Scientist: The antibody Fv covers a surface of mitochondrial protein preY from Archelosauria that is mostly loops, edged by strands and helices. These are the starting sequences.

Target: RRASGGQKGREQQQLFDSALLQFLVCPLSKKPLRYEESTNELINQELGIAYPITDGIPNMIPQAARMIDRKIQDEESKKT

Binder: VH: EVQLQQSGPELEKPGASVKISCMASGYTFDDSFMNWVKQSNGKSLEWIGNILTVVGLSRYNQKFKDKATLTVDKSSSTAYMQLKSLTSEDSAVYYCARLDLSAEVGNALDYWGQGTSVTVSS VL: DIVMTQSPATLSVTPGDRVSLSCRASQSVGHHLHWYQQKSHESPRLLIKYRPQPGIPSRFSGSGSGSDFTLSINSVEPEDVGVYYCQNNFYGRSTFGSGTKLEIK

Co-folded model of the target and the binder:
Amino acid sequence: RRASGGQKGREQQQLFDSALLQFLVCPLSKKPLRYEESTNELINQELGIAYPITDGIPNMIPQAARMIDRKIQDEESKKT
Amino acid sequence: EVQLQQSGPELEKPGASVKISCMASGYTFDDSFMNWVKQSNGKSLEWIGNILTVVGLSRYNQKFKDKATLTVDKSSSTAYMQLKSLTSEDSAVYYCARLDLSAEVGNALDYWGQGTSVTVSS
Amino acid sequence: DIVMTQSPATLSVTPGDRVSLSCRASQSVGHHLHWYQQKSHESPRLLIKYRPQPGIPSRFSGSGSGSDFTLSINSVEPEDVGVYYCQNNFYGRSTFGSGTKLEIK
């Protein structure tokens, strides 16, 4: 309630900087990752796994991987 | 010298369950996917599912999600597949196969177990 | 799900023939298509990931990308008898073709 506008954007968010993708690889396969904006995750499309991003920082250890929901990927495949 | 050694042949009655093992050696088991494949009548290969060994999370072909359960024991570097409610349609050879995680190009099944024959009497 | 269609189902040839085995994916898979050979009473064996695997005779080669792929054998030898499968991994899920049986007259 103190500040009136203008100060929040930069200070509030720890957004993932997608320019970092060129320096990141999957810890399991060592291959490039895709950023999925809708889930805020890094995707290894070939393996079908995702790594979470918290406050702009990816958690890139194998134990953090989750299996991608088949429904979402199936619909994207069909649109090609 | 990657090796995948599967458990021996199974002869079972309809309605029973069977658990097949696949013991891995010669590589780091914990950082991999183990795949399971069914081969009926020496012909078609059907992918059953895979398991990410580091966390024990599994993914299944929809056809097998109510038939197969995949697990791992990291301490013994062994993957398991349990088949339940067996019918004659489950008679087949079952393979475990390692997913190659090479960073060069694509991921393929580079090492296969010797296969486990399951026969369900009619 | 991706469907892998292989043709022909059976290929009967004479030693020395040049042969081509076809595999078509129901949608583009880039170059993530792999070939396996299974000889009688053996497990499948990976032949080609993006280039022939170590120990694979030079007469085997793979080509194609997207949705249409070919396994070529320059000069078939009697020991090449077996079934050949194409396979794709897509979002962590594997799909195999129905196989092409190679036999020699």

Colleague: That surface mixes hydrophobic L28, L47 and M67 with polar Q45 and acidic E46. All structures and binding changes here are computed predictions, not observations. Numbering is sequential along each chain. Binder residues are marked VH or VL, and the rest are the target's. Each mutant is compared with the template, the best design so far.

Scientist: VH D31 grazes L28 and P62, VH N50 grazes M67, and the VH G106 backbone hydrogen-bonds to K31. If we make VH D31F, N50D and G106A, do we lose affinity?

Colleague: No, predicted affinity is kept, and the template stays. The phenylalanine rests on L28 and P62, and the K31 bond moves to VH V105, without evident benefit.

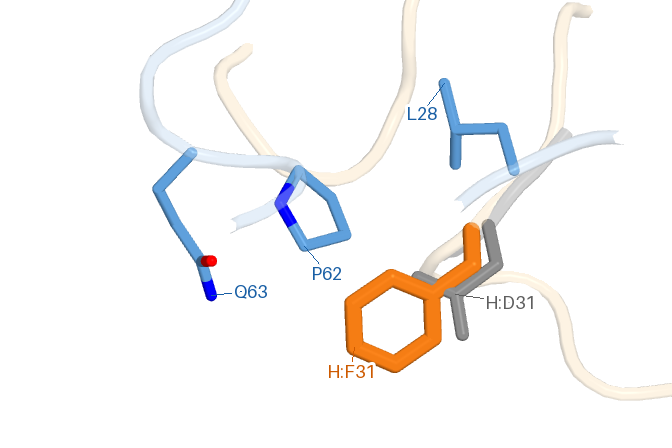
VH D31F near target L28, P62 and Q63, with the old side chain gray, the new orange and target residues blue. Here and below, any dashes link polar atoms that lie close in one sampled model; only those that persist from model to model count as bonds in the text.

Scientist: VH S58 brushes M67, VH L99 brushes L47, and VH N107 touches E46, bonding through its backbone. With VH S58T, L99F and N107S, is binding tightened or loosened?

Colleague: Tightened, the prediction says, so this becomes the template. In CDR-H3, phenylalanine presses against L47 and serine adds a hydrogen bond to E46. Either fuller hydrophobic packing or the hydroxyl's bond could explain it.

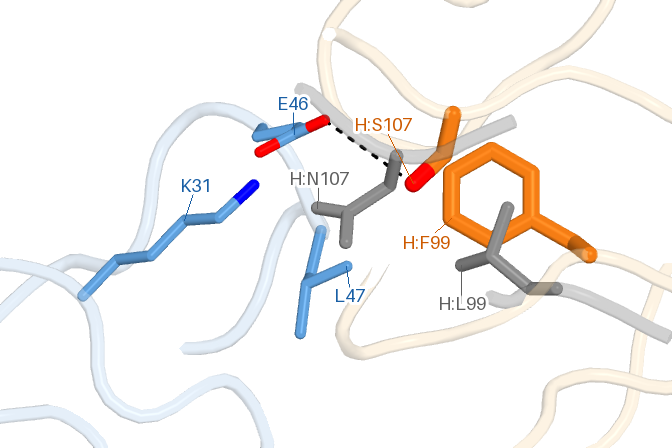
VH N107S and L99F beside target K31, E46 and L47.

Scientist: VL Y91 hydrogen-bonds to Q45 and touches G48 and I72. VH V54 skims L28 and P62, and VL R93 skims D69 and R70. Would VH V54T with VL Y91F and R93G mature affinity?

Colleague: No, it erodes predicted affinity. Threonine reaches P62, but phenylalanine bonds to Q45 only through the backbone, and CDR-H3 loses packing against L28 and L47, which may outweigh that gain.

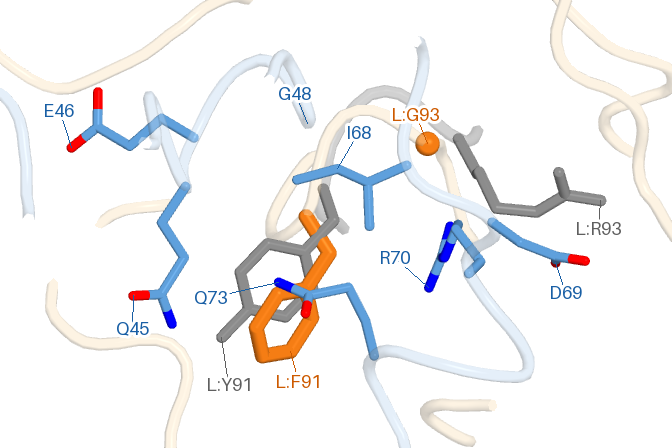
VL Y91F and R93G near target Q45, R70 and Q73.

Scientist: VH F33 contacts L47, I49 and M67, VH F99 contacts L47, and VL Y91 holds Q45. Does binding survive VH F33G and F99A with VL Y91E intact?

Colleague: No, modelled binding weakens greatly, and the binder shifts. Glutamate still bonds to Q45, but both shrunken VH residues lose contact, probably leaving L47 poorly covered.

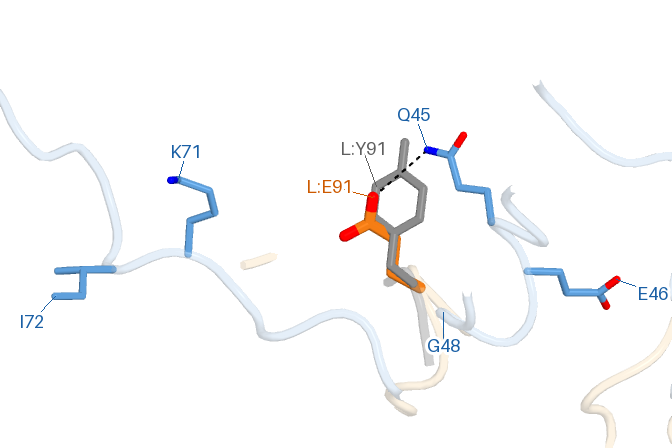
VL Y91E near target Q45, G48 and I72.

Scientist: VH L52 touches L28, VH R59 hydrogen-bonds to the L47 and G48 backbone, and VL R93 skims D69 and R70. Is the mutant with VH L52Y, VH R59S and VL R93W predicted to bind more strongly?

Colleague: No, it appears to bind far more weakly. No reliable arrangement of the complex emerges, so blaming the lost arginine or the bulkier rings is conjecture.

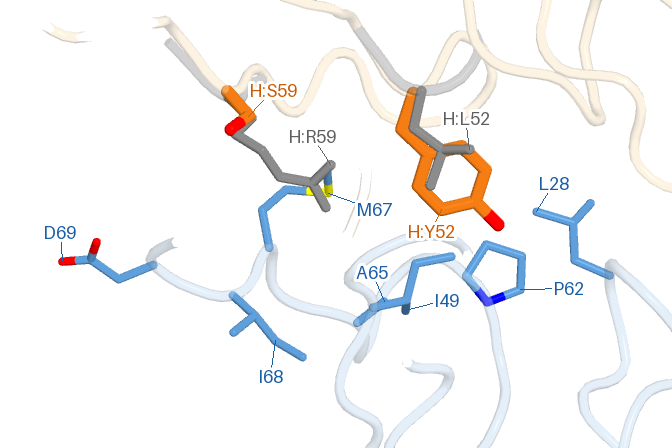
VH L52Y and R59S near target L28, I49 and M67.

Scientist: VH V55 sits against P62 and Q63, VH R59 grips that backbone, and VL Y91 holds Q45. If we make VH V55T, VH R59N and VL Y91K, do we lose affinity?

Colleague: Yes, computed affinity falls sharply, and the binder moves. Threonine keeps its contacts and lysine reaches Q73 and S77, but asparagine only touches M67, seemingly too short for arginine's bonds.

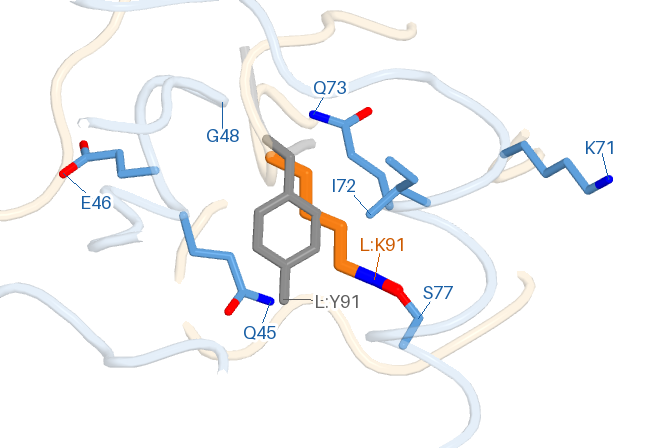
VL Y91K near target Q45, Q73 and S77.

Scientist: VH F33 covers L47, I49 and M67, VH L101 covers L28 and L47, and VL G55 has no lasting contact. Do VH F33L, VH L101I and VL G55D tighten or loosen binding?

Colleague: Seemingly neither, as modelled. Leucine merely grazes L47 and M67, isoleucine keeps both contacts, and aspartate makes none. Staying hydrophobic at the VH sites may suffice.

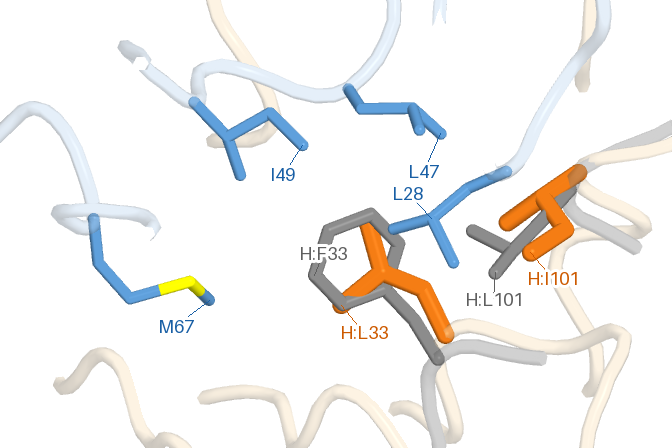
VH L101I and F33L near target L28, L47 and M67.

Scientist: Besides VH F33 on that patch, VH V54 skims L28 and P62, and VH T58 skims M67. Would VH F33Y, V54N and T58W count as affinity-maturing?

Colleague: No, they severely erode predicted affinity. Tyrosine adds a hydrogen bond to the L47 backbone, and the other two hardly touch the target. The contacts don't explain the drop.

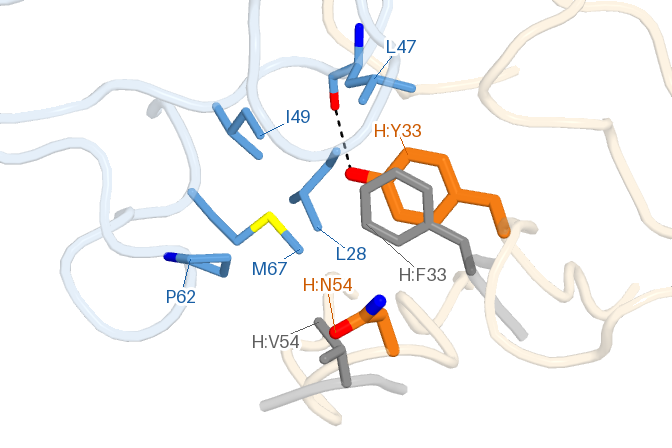
VH F33Y and V54N near target L28, L47 and M67.

Scientist: VH L52 meets L28, VH F99 meets L47, and VL Y91 meets Q45, G48 and I72. Does binding survive VH L52A, VH F99K and VL Y91D?

Colleague: It is predicted to weaken greatly. Alanine leaves L28, aspartate retains just a Q45 hydrogen bond, and lysine lies against L47. Lost packing and a charge beside leucine are plausible costs.

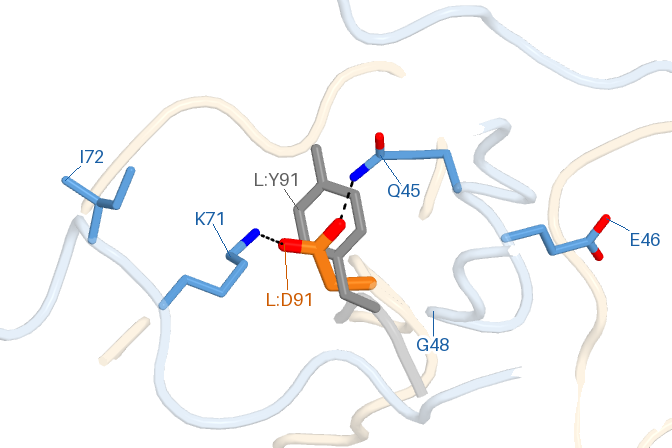
VL Y91D near target Q45, G48 and I72.

Scientist: VH S102 brushes S29, while VH T53 and VL H32 lack stable contacts. Is the mutant with VH T53V, VH S102L and VL H32R predicted to bind more strongly?

Colleague: Yes, it appears to, and it becomes the template. Of the new residues only leucine engages the target, lying against S29. Its larger surface may help, though the swaps aren't separated.

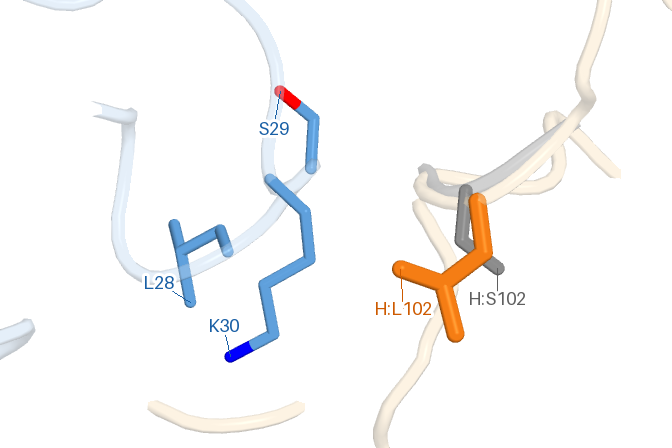
VH S102L beside target L28, S29 and K30.

Scientist: VH F33 now touches L47 and M67, VH T58 grazes M67, and VH S107 hydrogen-bonds to E46. Do we lose affinity with VH F33Y, T58K and S107V?

Colleague: No, modelled affinity is kept, as is the template. Tyrosine bonds to the L47 backbone, perhaps offsetting the E46 bonds lost with valine. Lysine remains peripheral.

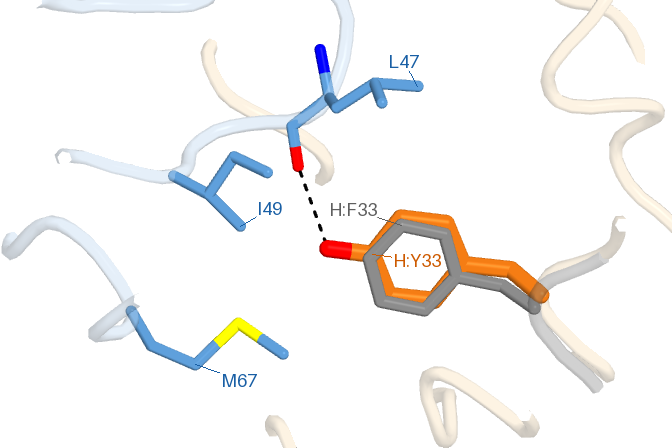
VH F33Y beside target L47, I49 and M67.

Scientist: VH L101 touches L47, VL G30 touches nothing consistently, and VL Y91 bonds to R34 and Q45. With VH L101F, VL G30V and VL Y91N, is binding tightened or loosened?

Colleague: Neither, by the look of the prediction. Phenylalanine spans L28, S29 and L47, valine brushes E76, and asparagine bonds to Q45 and the I72 backbone. These may compensate for the missing tyrosine.

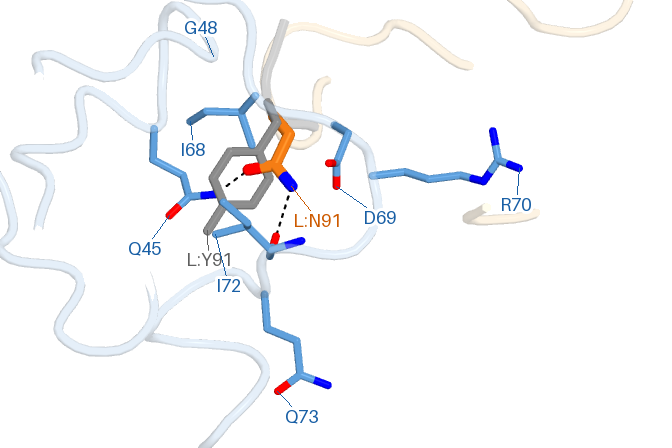
VL Y91N near target Q45, I68 and I72.

Scientist: VH L57 rests on A65 and M67, VH L101 on L47, and VH G106 skims K31 and E46. Are VH L57Y, L101I and G106Y expected to strengthen binding?

Colleague: Yes, they appear to, giving a new template. VH Y57 bonds to the Q63 backbone while touching M67, isoleucine spans L28, S29 and L47, and VH Y106 meets E46, which gains a salt bridge with VL R32. Tyrosine's ability to both pack and bond may contribute.

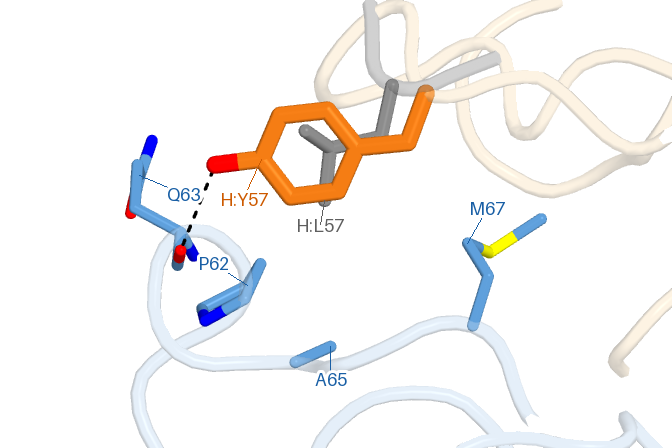
VH L57Y beside target Q63, A65 and M67.

Scientist: VH F33 touches L47, VH V54 skims L28 and P62, and VL Y91 bonds to R34 while touching Q45 and I68. Would VH F33Y, VH V54T and VL Y91W mature affinity?

Colleague: No, computed affinity erodes. Tyrosine bonds to the L47 backbone, threonine meets L28, and tryptophan spreads onto I43 and R70. The lost R34 hydrogen bond might matter, but the contacts give no clear explanation.

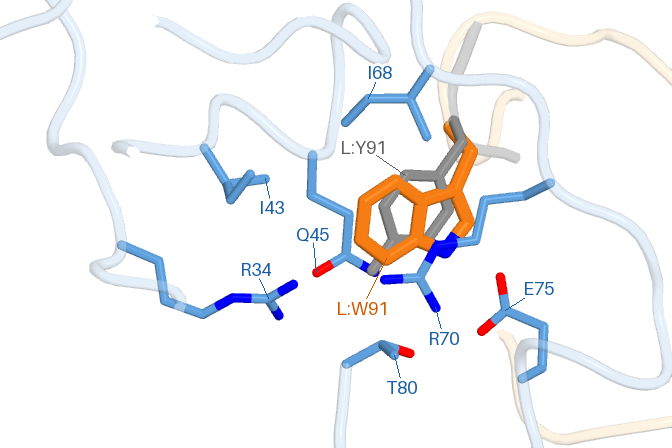
VL Y91W near target R34, I43, Q45 and R70.

Scientist: The VH S107 backbone bonds to E46, VL Q27 brushes S77, and VL G92 skims Q45 through G48. Does binding survive VH S107N with VL Q27Y and G92L intact?

Colleague: No, predicted binding weakens. Asparagine keeps the bond, tyrosine meets I72 and leucine meets L47, but E46 loses its links to VL R32 and VL N89. Replacing glycine may crowd this loop.

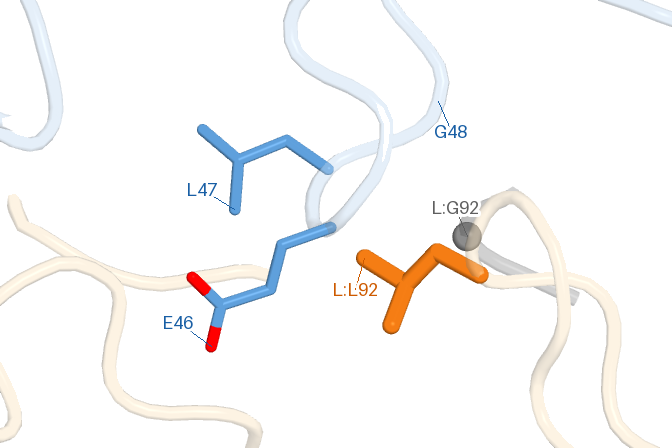
VL G92L beside target E46, L47 and G48.

Scientist: VH I101 spans L28, S29 and L47, while VH Y106 and VL R32 engage E46. If we make VH I101L, VH Y106R and VL R32E, do we lose affinity?

Colleague: No, predicted affinity holds. Leucine keeps L28 and L47, arginine only grazes K31 and E46, and glutamate puts a like charge near E46. The salt bridge therefore seems dispensable.

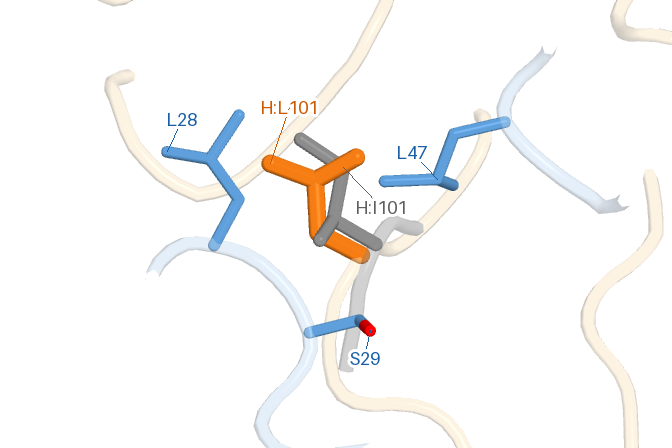
VH I101L beside target L28, S29 and L47.

Scientist: VH V54 skims L28 and P62, VH I101 spans L28, S29 and L47, and VL F90 brushes Q45. Do VH V54Y, VH I101V and VL F90H tighten or loosen binding?

Colleague: Seemingly neither, as computed. Tyrosine settles on L28 and P62, valine gives up S29, and histidine loses touch. Small gains and losses may cancel.

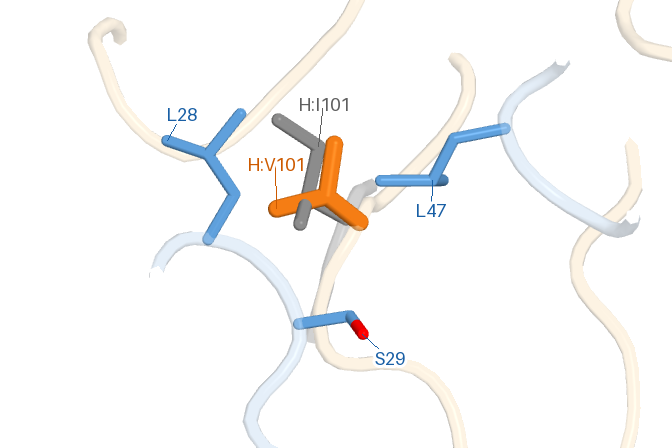
VH I101V beside target L28, S29 and L47.

Scientist: Which design is best overall?

Colleague: The current template, carrying VH T53V, L57Y, S58T, L99F, L101I, S102L, G106Y and N107S, plus VL H32R. It is predicted to bind far better than the start, with a confidently modelled interface.

Final design: VH: EVQLQQSGPELEKPGASVKISCMASGYTFDDSFMNWVKQSNGKSLEWIGNILVVVGYTRYNQKFKDKATLTVDKSSSTAYMQLKSLTSEDSAVYYCARFDILAEVYSALDYWGQGTSVTVSS VL: DIVMTQSPATLSVTPGDRVSLSCRASQSVGHRLHWYQQKSHESPRLLIKYRPQPGIPSRFSGSGSGSDFTLSINSVEPEDVGVYYCQNNFYGRSTFGSGTKLEIK

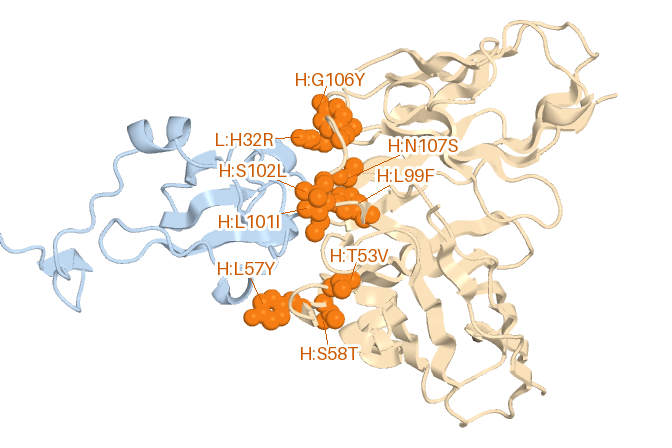
The final complex, with the target pale blue, the binder pale orange and side chains that differ from the start as orange spheres.

Scientist: So what does this target want from a binder?

Colleague: The swaps come in groups, so individual roles are inferred. The predictions favor hydrophobic cover over L28 and L47 from VH 33, 52, 99 and 101, with phenylalanine at VH 99 and considerable freedom of shape at VH 101. They also favor leucine at VH 102 against S29, and side chains that reach the target's backbone, namely VH R59 and VH Y57. Around Q45 and E46, they favor serine at VH 107, glycine at VL 92 and tyrosine at VL 91, although mutants with VH V107 or VL N91 hold level.

They argue against cutting the hydrophobic anchors down to glycine or alanine, shortening VH R59, or placing a charge at VH 99 or VL 91. Extra contacts alone don't reliably raise predicted affinity.